# Mutating a nanobody against a bacterial macro domain-containing protein

The target was a bacterial macro domain-containing protein.

Target sequence: MIKYVKGDILLDKAQLVAHGVAPNDHFNQGLALSLRENWPGMYKDFRHYCQTQHPAPGTLWVWVAADGTRFANLLTQEGVQEHGAKPGKASVSHVNHCLRELRKLVESEGVNTVALPRLATGVGGLDWQDVKPLIENHLGDLGATVHVYETYVPGQAA

Starting nanobody, numbered sequentially along the chain: QVQLVESGGGLVQPGGSLRLSCAASGFTIDDKFMIWVRQAPGKGPEWIAYIYRNSIQFRDDSTKGRFTISRDNAKNTLYLQMTSLKPEDTALYYCARLPFKNNNFVYRGPGTQVTVSS

Computed backbone of the complex, before any changes:
């Protein structure tokens, strides 16, 4: 069941927290920067993963925090085309594939609670009106509680 | 019925190597979070590494450079390759399904003993 909420996704108590990234992302702005600041081990491990495995957009990579929270890093964006450049843009096709993989993870592991931001609408550049239906199509009929942070309120629990 | 059975432990000299195996039955490991955990005498359990499909994570750098986690989906078996073993690695090693936050239900095996001693 999807619940549209407001607040700070980083205060969510969900078992699984998802966010959008690019291959070789530097986590330099927005939610990604906050994630790098709070979980620098995830950033370090993601960089290593990309440098050794060269993952494609449309896939996911999961990292587990010390408290057991899982972070699903959804590769919604094209990777950096030139050394030192910003991440590329997201596409509806890549977001759709990432959400399909996220659904598989939720079902296979029996996840009860999930938190999502306005996926791929910041650096990724997609319109929320194009992304929201994708989230609903893939996650709307799950037994899990899915918090979608439609309104950001820093420091506030949803 | 779900079962995990570890093997490959034993007595080894410092600097040695061991390959631990964890055979799973009653479920497929391909799409599950699988972990290696160790417990030294008089200490609490310490997770070592997780694997989920292509996602691999080690708890710290001291094992990351010496240990490798892998799986063989055709054999439904999880592996921990250990090299450059130290006396501090002496522990009971077991595999498990990684519990989700606030979930105490864990399938684990009985473990295999690793002893690193001169």
């Amino acid at each position: 069941m999807i619940k549209y909420v407001k607040g700070d996704i980083l205060l969510d108590k969900a078992q699984l927290v998802a966010h959008g990234v690019a291959p070789n992302d530097h986590f330099n702005q927005g939610l990604a920067l906050s994630l790098r600041e709070n979980w620098p081990g995830m950033y370090k491990d993601f960089r290593h993963y990309c440098q050794t495995q060269h993952p494609a957009p449309g896939t996911l990579w999961v990292w587990v925090a010390a408290d057991g929270t899982r972070f699903a890093n959804l590769l919604t964006q094209e990777g950096v085309q030139e050394h030192g450049a910003k991440p590329g843009k997201a596409s509806v096709s890549h977001v759709n594939h990432c959400l399909r993989e996220l659904r598989k993870l939720v079902e296979s592991e029996g996840v009860n609670t999930v938190a999502l931001p306005r996926l791929a609408t910041g650096v990724g550049g997609l319109d929320w009106q194009d992304v929201k239906p994708l989230i609903e199509n893939h996650l709307g009929d799950l037994g899990a509680t899915v918090h979608v942070y439609e309104t950001y309120v820093p420091g506030q629990a949803a | 019925q779900v079962q995990l059975v570890e093997s490959g432990g034993g007595l080894v000299q410092p600097g040695g190597s061991l390959r631990l195996s964890c055979a799973a039955s009653g479920f497929t490991i391909d799409d599950k979070f699988m972990i290696w955990v160790r417990q030294a005498p008089g200490k609490g359990p310490e997770w070592i590494a997780y694997i989920y499909r292509n996602s691999i994570q080690f708890r710290d750098d001291s094992t990351k450079g010496r240990f490798t986690i892998s799986r063989d989906n055709a054999k439904n078996t999880l592996y921990l390759q250990m090299t450059s073993l130290k006396p501090e690695d002496t522990a009971l090693y077991y595999c498990a399904r990684l519990p989700f936050k606030n979930n105490n239900f864990v399938y684990r095996g009985p473990g295999t003993q690793v002893t690193v001693s001169s």

All structures and binding outcomes here were computed predictions, not experimental measurements.

## Trial 1: Gln57 to Lys

The Gln57 to Lys form was predicted to perform worse than the starting design, which remained the template for further mutation. Both versions of this CDR2 residue lay against target Trp63 and hydrogen-bonded to the target Val64 backbone. The cost may have arisen elsewhere: binder Lys64 and Arg97 lost their respective salt bridges to target Asp45 and Glu109.

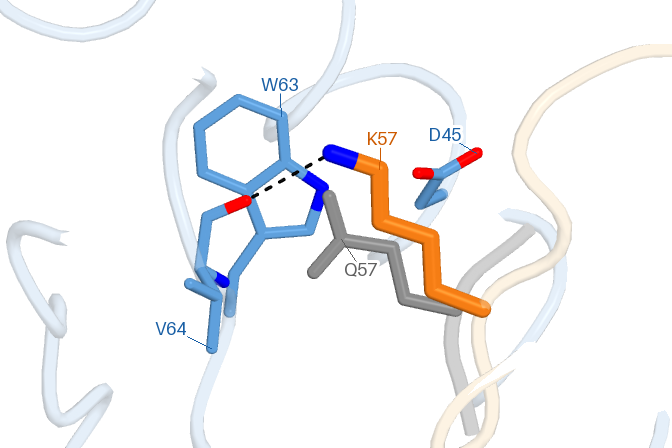
Gln57 to Lys, with the old side chain gray, the new one orange, and target Asp45, Trp63 and Val64 blue. Each close-up shows one of several predicted models, with close polar atoms joined by dashes; the text counts only contacts that most of the models share.

## Trial 2: Phe33 to Trp

The Phe33 to Trp variant was compared with the template, and its predicted binding was far worse. In CDR1, phenylalanine had nestled among target Val62, Val64, Arg70, Leu105 and Glu109. The variant could not be placed reliably on the target, perhaps because the larger ring did not fit.

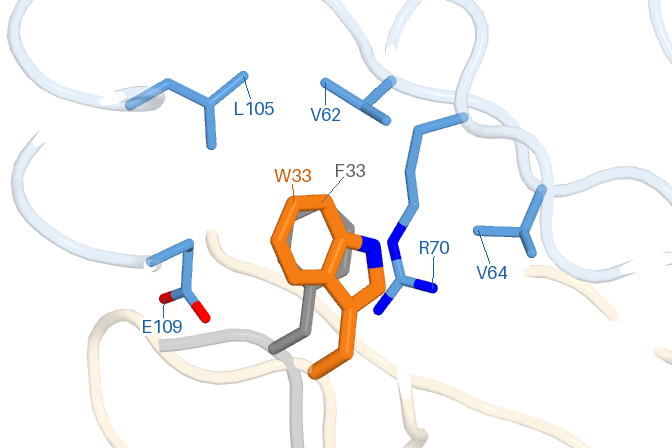
Phe33 to Trp, with target Val62, Val64, Arg70, Leu105 and Glu109.

## Trial 3: Phe100 to Leu

Phe100 to Leu raised the predicted affinity, and the variant became the template. This CDR3 leucine kept the ring's contacts with target Gln15, Arg70 and Val111, while target Glu109 lost both its contact here and its salt bridge to binder Arg97. A smaller hydrophobic side chain may have fitted more comfortably.

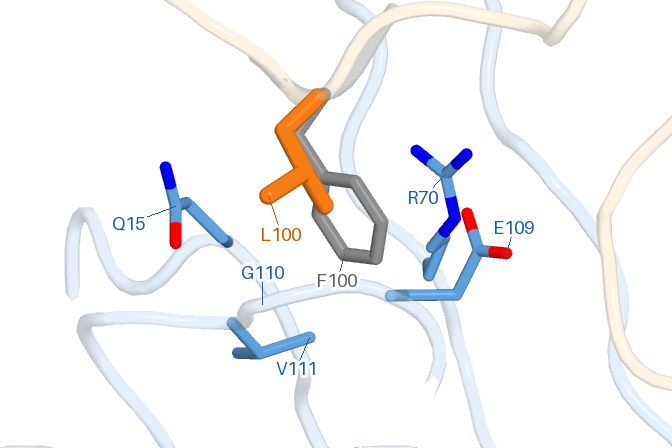
Phe100 to Leu, with target Gln15, Arg70, Glu109 and Val111.

## Trial 4: Leu98 to Asp

The computed outcome for Leu98 to Asp was a large loss against the template. In CDR3, leucine had touched target Val64 and hydrogen-bonded through its backbone to target Arg70. Aspartate replaced these contacts with a salt bridge to Arg70, which possibly failed to repay the cost of stripping water from a charged group.

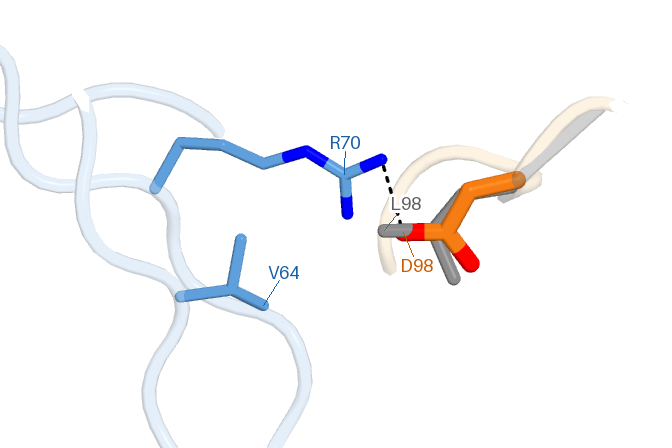
Leu98 to Asp, with target Val64 and Arg70.

## Trial 5: Asn54 to Ser

The Asn54 to Ser form was predicted to perform on a par with the template and was not kept. The CDR2 asparagine had only grazed target Tyr49 and Trp61. Serine formed a hydrogen bond to Tyr49, but this brought no evident benefit.

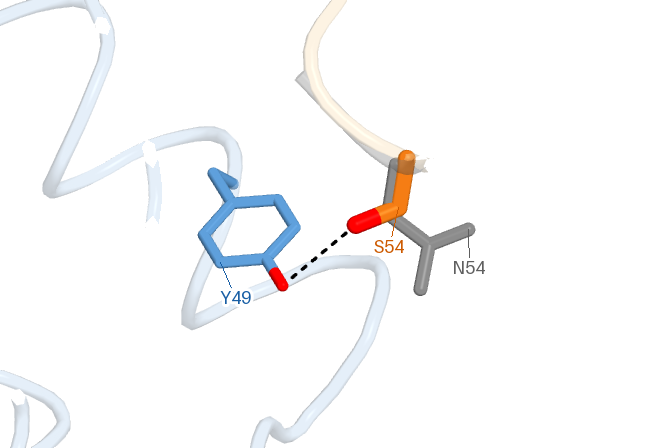
Asn54 to Ser, with target Tyr49.

## Trial 6: Lys32 to Thr

The Lys32 to Thr variant was judged about equivalent in modelled binding, so the template stood. The CDR1 lysine had rested against target Ser108, whereas threonine merely brushed Ser108 and Glu109. Binder Phe33 also lost contact with target Leu105, and binder Gln57 its hydrogen bond to target Val64, at no apparent cost.

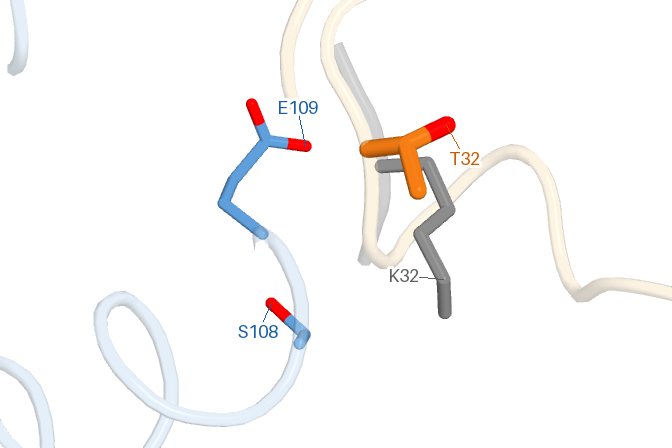
Lys32 to Thr, with target Ser108 and Glu109.

## Trial 7: Lys101 to His

Lys101 to His sharply lowered the predicted affinity relative to the template. There, the CDR3 lysine formed a salt bridge with target Asp67, a hydrogen bond to target Thr69 and a backbone hydrogen bond to target Gln15. Histidine retained only a contact with target Gly68. Being shorter and mostly uncharged, it probably could not sustain that polar network.

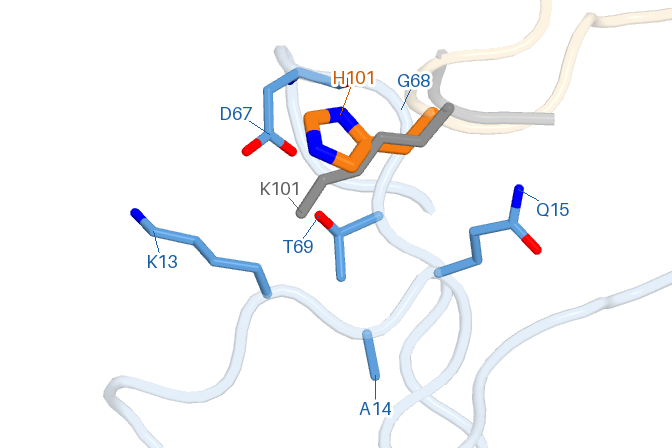
Lys101 to His, with target Gln15, Asp67, Gly68 and Thr69.

## Trial 8: Leu100 to Arg

For Leu100 to Arg, the predicted outcome was a large loss against the template. Arginine abandoned leucine's contacts with target Gln15, Arg70 and Val111 and hydrogen-bonded to the backbone of target Glu109 and Gly110. Binder Leu98 also lost its backbone bond to Arg70. A positive charge seemed poorly suited to a site bordered by a valine and another arginine.

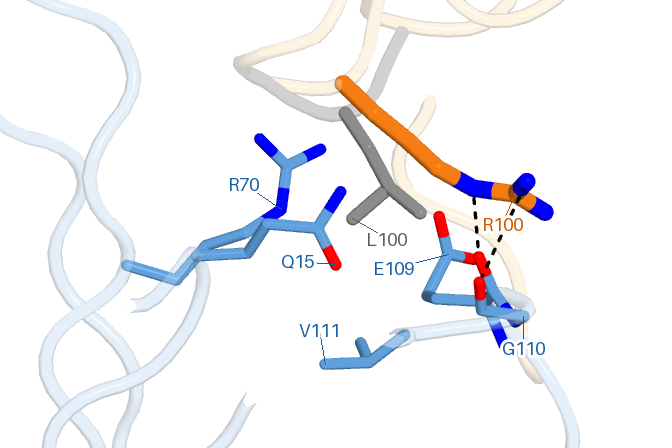
Leu100 to Arg, with target Gln15, Arg70, Glu109, Gly110 and Val111.

## Trial 9: Ile56 to Val

The Ile56 to Val form performed much like the template in the prediction and was set aside. The CDR2 isoleucine had only skimmed target Trp61, and the shorter valine made no lasting contact, so little appeared to be at stake.

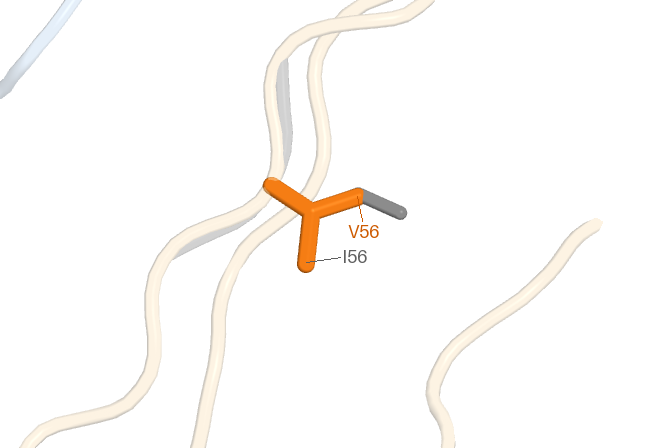
Ile56 to Val, with no target residue near enough to draw.

## Trial 10: Ile56 to Met

The Ile56 to Met variant was judged roughly equal in predicted binding, leaving the template unchanged. Despite its longer reach, methionine found no stable partner to replace the faint contact with target Trp61. This side chain probably contributed little to the interface.

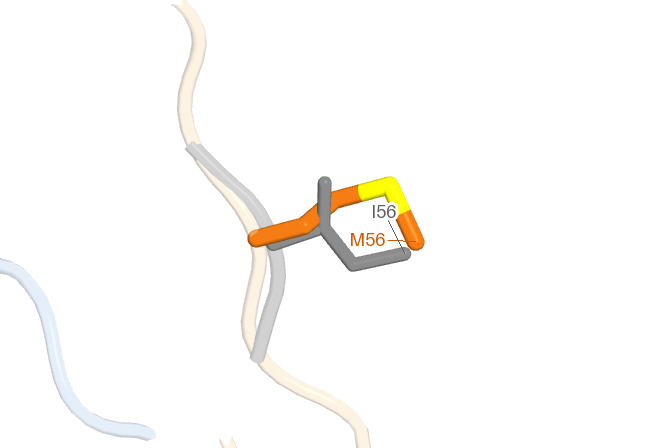
Ile56 to Met, with no target residue within drawing range.

## Trial 11: Leu98 to Pro

Leu98 to Pro raised the predicted affinity and joined Leu100 in the template. Proline gave up the contact with target Val64 and the backbone bond to target Arg70, which it only grazed. Binder Tyr50 lost a hydrogen bond to the Val64 backbone, while binder Arg97 regained its salt bridge to target Glu109.

Aspartate had shed the same leucine contacts and fared far worse, so their loss explained neither result. Proline may have held CDR3 in a favorable shape without adding charge.

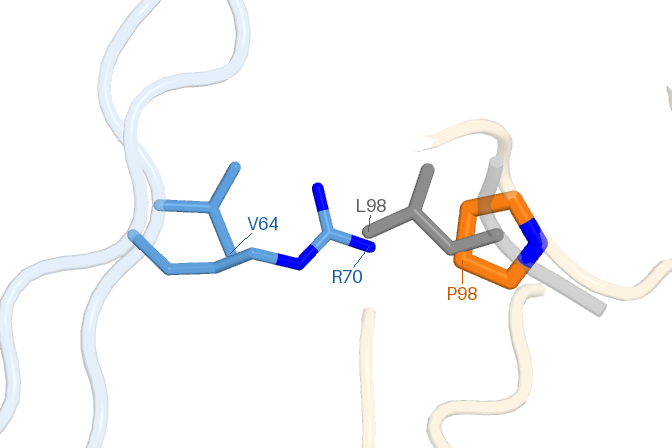
Leu98 to Pro, with target Val64 and Arg70.

## Trial 12: Pro99 to Arg

The computed outcome for Pro99 to Arg was a loss against the template. The backbone of this CDR3 proline had hydrogen-bonded to target Arg70, which the new residue scarcely reached. Binder Lys101 also lost its backbone bond to target Gln15, and binder Asp31 and Lys32 no longer rested on target Ser108. A looser loop or repulsion from Arg70 could have been responsible.

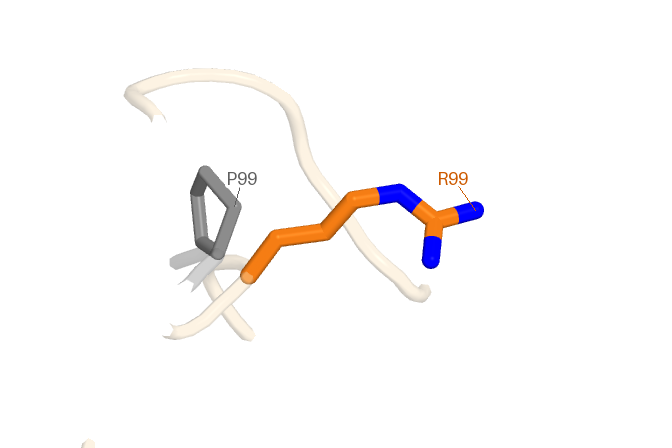
Pro99 to Arg, with no target residue close enough to show.

## Trial 13: Phe33 to Gln

The Phe33 to Gln form was predicted to perform better than the template and replaced it. Glutamine surrendered the ring's contacts with target Val62 and Val64 but kept the backbone bond to target Glu109 and added hydrogen bonds to target Arg70 and Glu109. Binder Tyr50 gained contact with Val62, while binder Asp31 and Lys32 eased off target Ser108. Together with the tryptophan result, this suggested that pairing with the charged residues mattered more here than aromatic bulk.

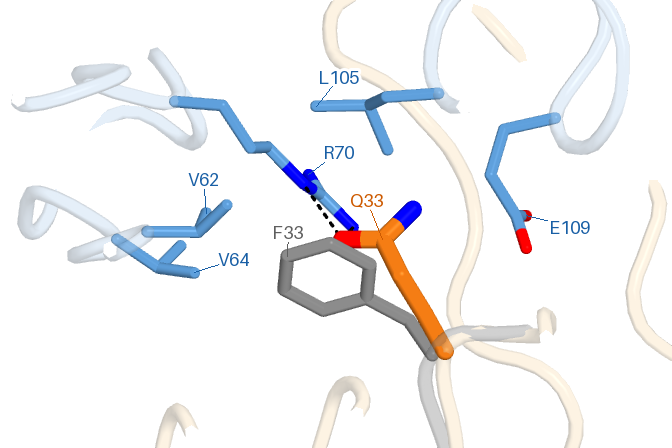
Phe33 to Gln, with target Val62, Val64, Arg70, Leu105 and Glu109.

## Trial 14: Arg53 to Leu

The Arg53 to Leu variant was judged worse than the template in modelled binding. The CDR2 arginine had formed a salt bridge with target Glu101, despite the like charge of target Lys104 nearby. Leucine made no persistent contact, suggesting that the attraction had outweighed the repulsion.

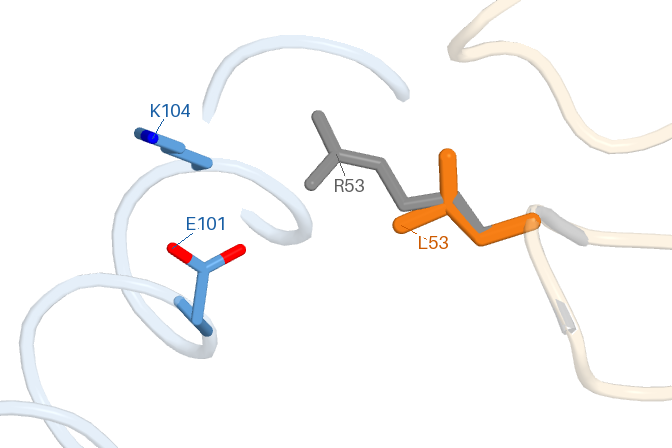
Arg53 to Leu, with target Glu101 and Lys104.

## Trial 15: Ser55 to Arg

Ser55 to Arg greatly lowered the predicted affinity relative to the template. The CDR2 serine had sat against target Val62 and hydrogen-bonded to its backbone. No dependable bound arrangement emerged for the variant, plausibly because arginine was too large to sit so close to the target strand.

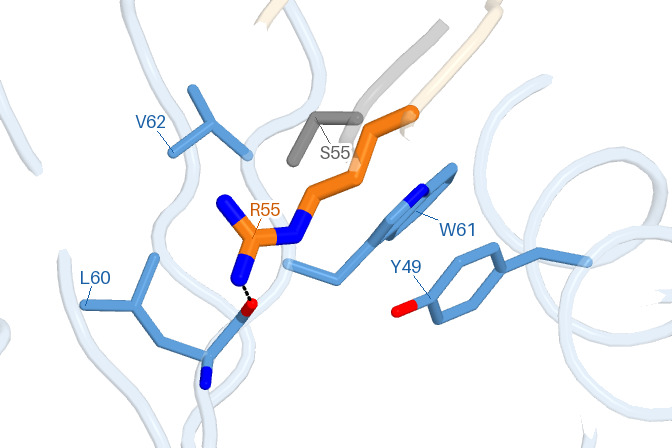
Ser55 to Arg, with target Tyr49, Leu60, Trp61 and Val62.

## The final design

The best design carried Phe33 to Gln, Leu98 to Pro and Phe100 to Leu. It was predicted to bind far better than the starting nanobody, and its interface was modelled with confidence.

Final sequence: QVQLVESGGGLVQPGGSLRLSCAASGFTIDDKQMIWVRQAPGKGPEWIAYIYRNSIQFRDDSTKGRFTISRDNAKNTLYLQMTSLKPEDTALYYCARPPLKNNNFVYRGPGTQVTVSS

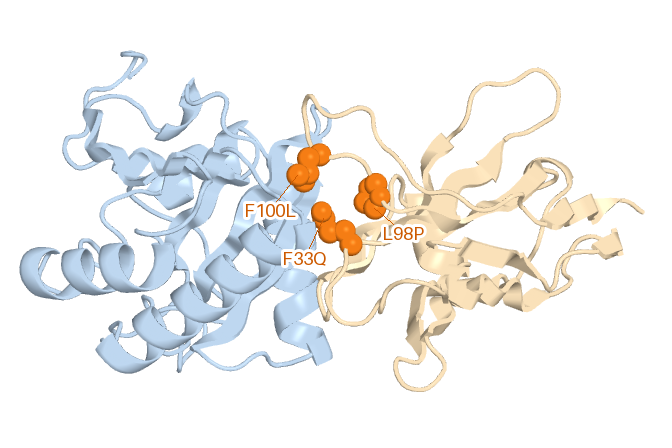
The final complex, with the target pale blue, the binder pale orange and the mutated side chains as orange spheres.

## What the target wanted from a binder

In CDR1, the predictions favored glutamine at position 33, hydrogen-bonding to target Arg70 and Glu109. In CDR3, they favored prolines at 98 and 99, a moderately sized hydrophobic residue at 100 against target Gln15 and Val111, and lysine at 101 reaching target Asp67 and Thr69. In CDR2, they favored a positive charge at 53 opposite target Glu101, with a small serine at 55 and a neutral glutamine at 57 along the target strand from Val62 to Val64.

Binder Tyr50 and Tyr52 covered hydrophobic target residues, and binder Asp61, Lys64 and Arg97 supplied salt bridges, though none of these was varied. Binder positions 32, 54 and 56 tolerated the substitutions tried.

The predictions argued against extra bulk at binder positions 33 and 55, aspartate at 98, new positive charges at 55, 57, 99 and 100, and giving up the salt bridges at 53 and 101.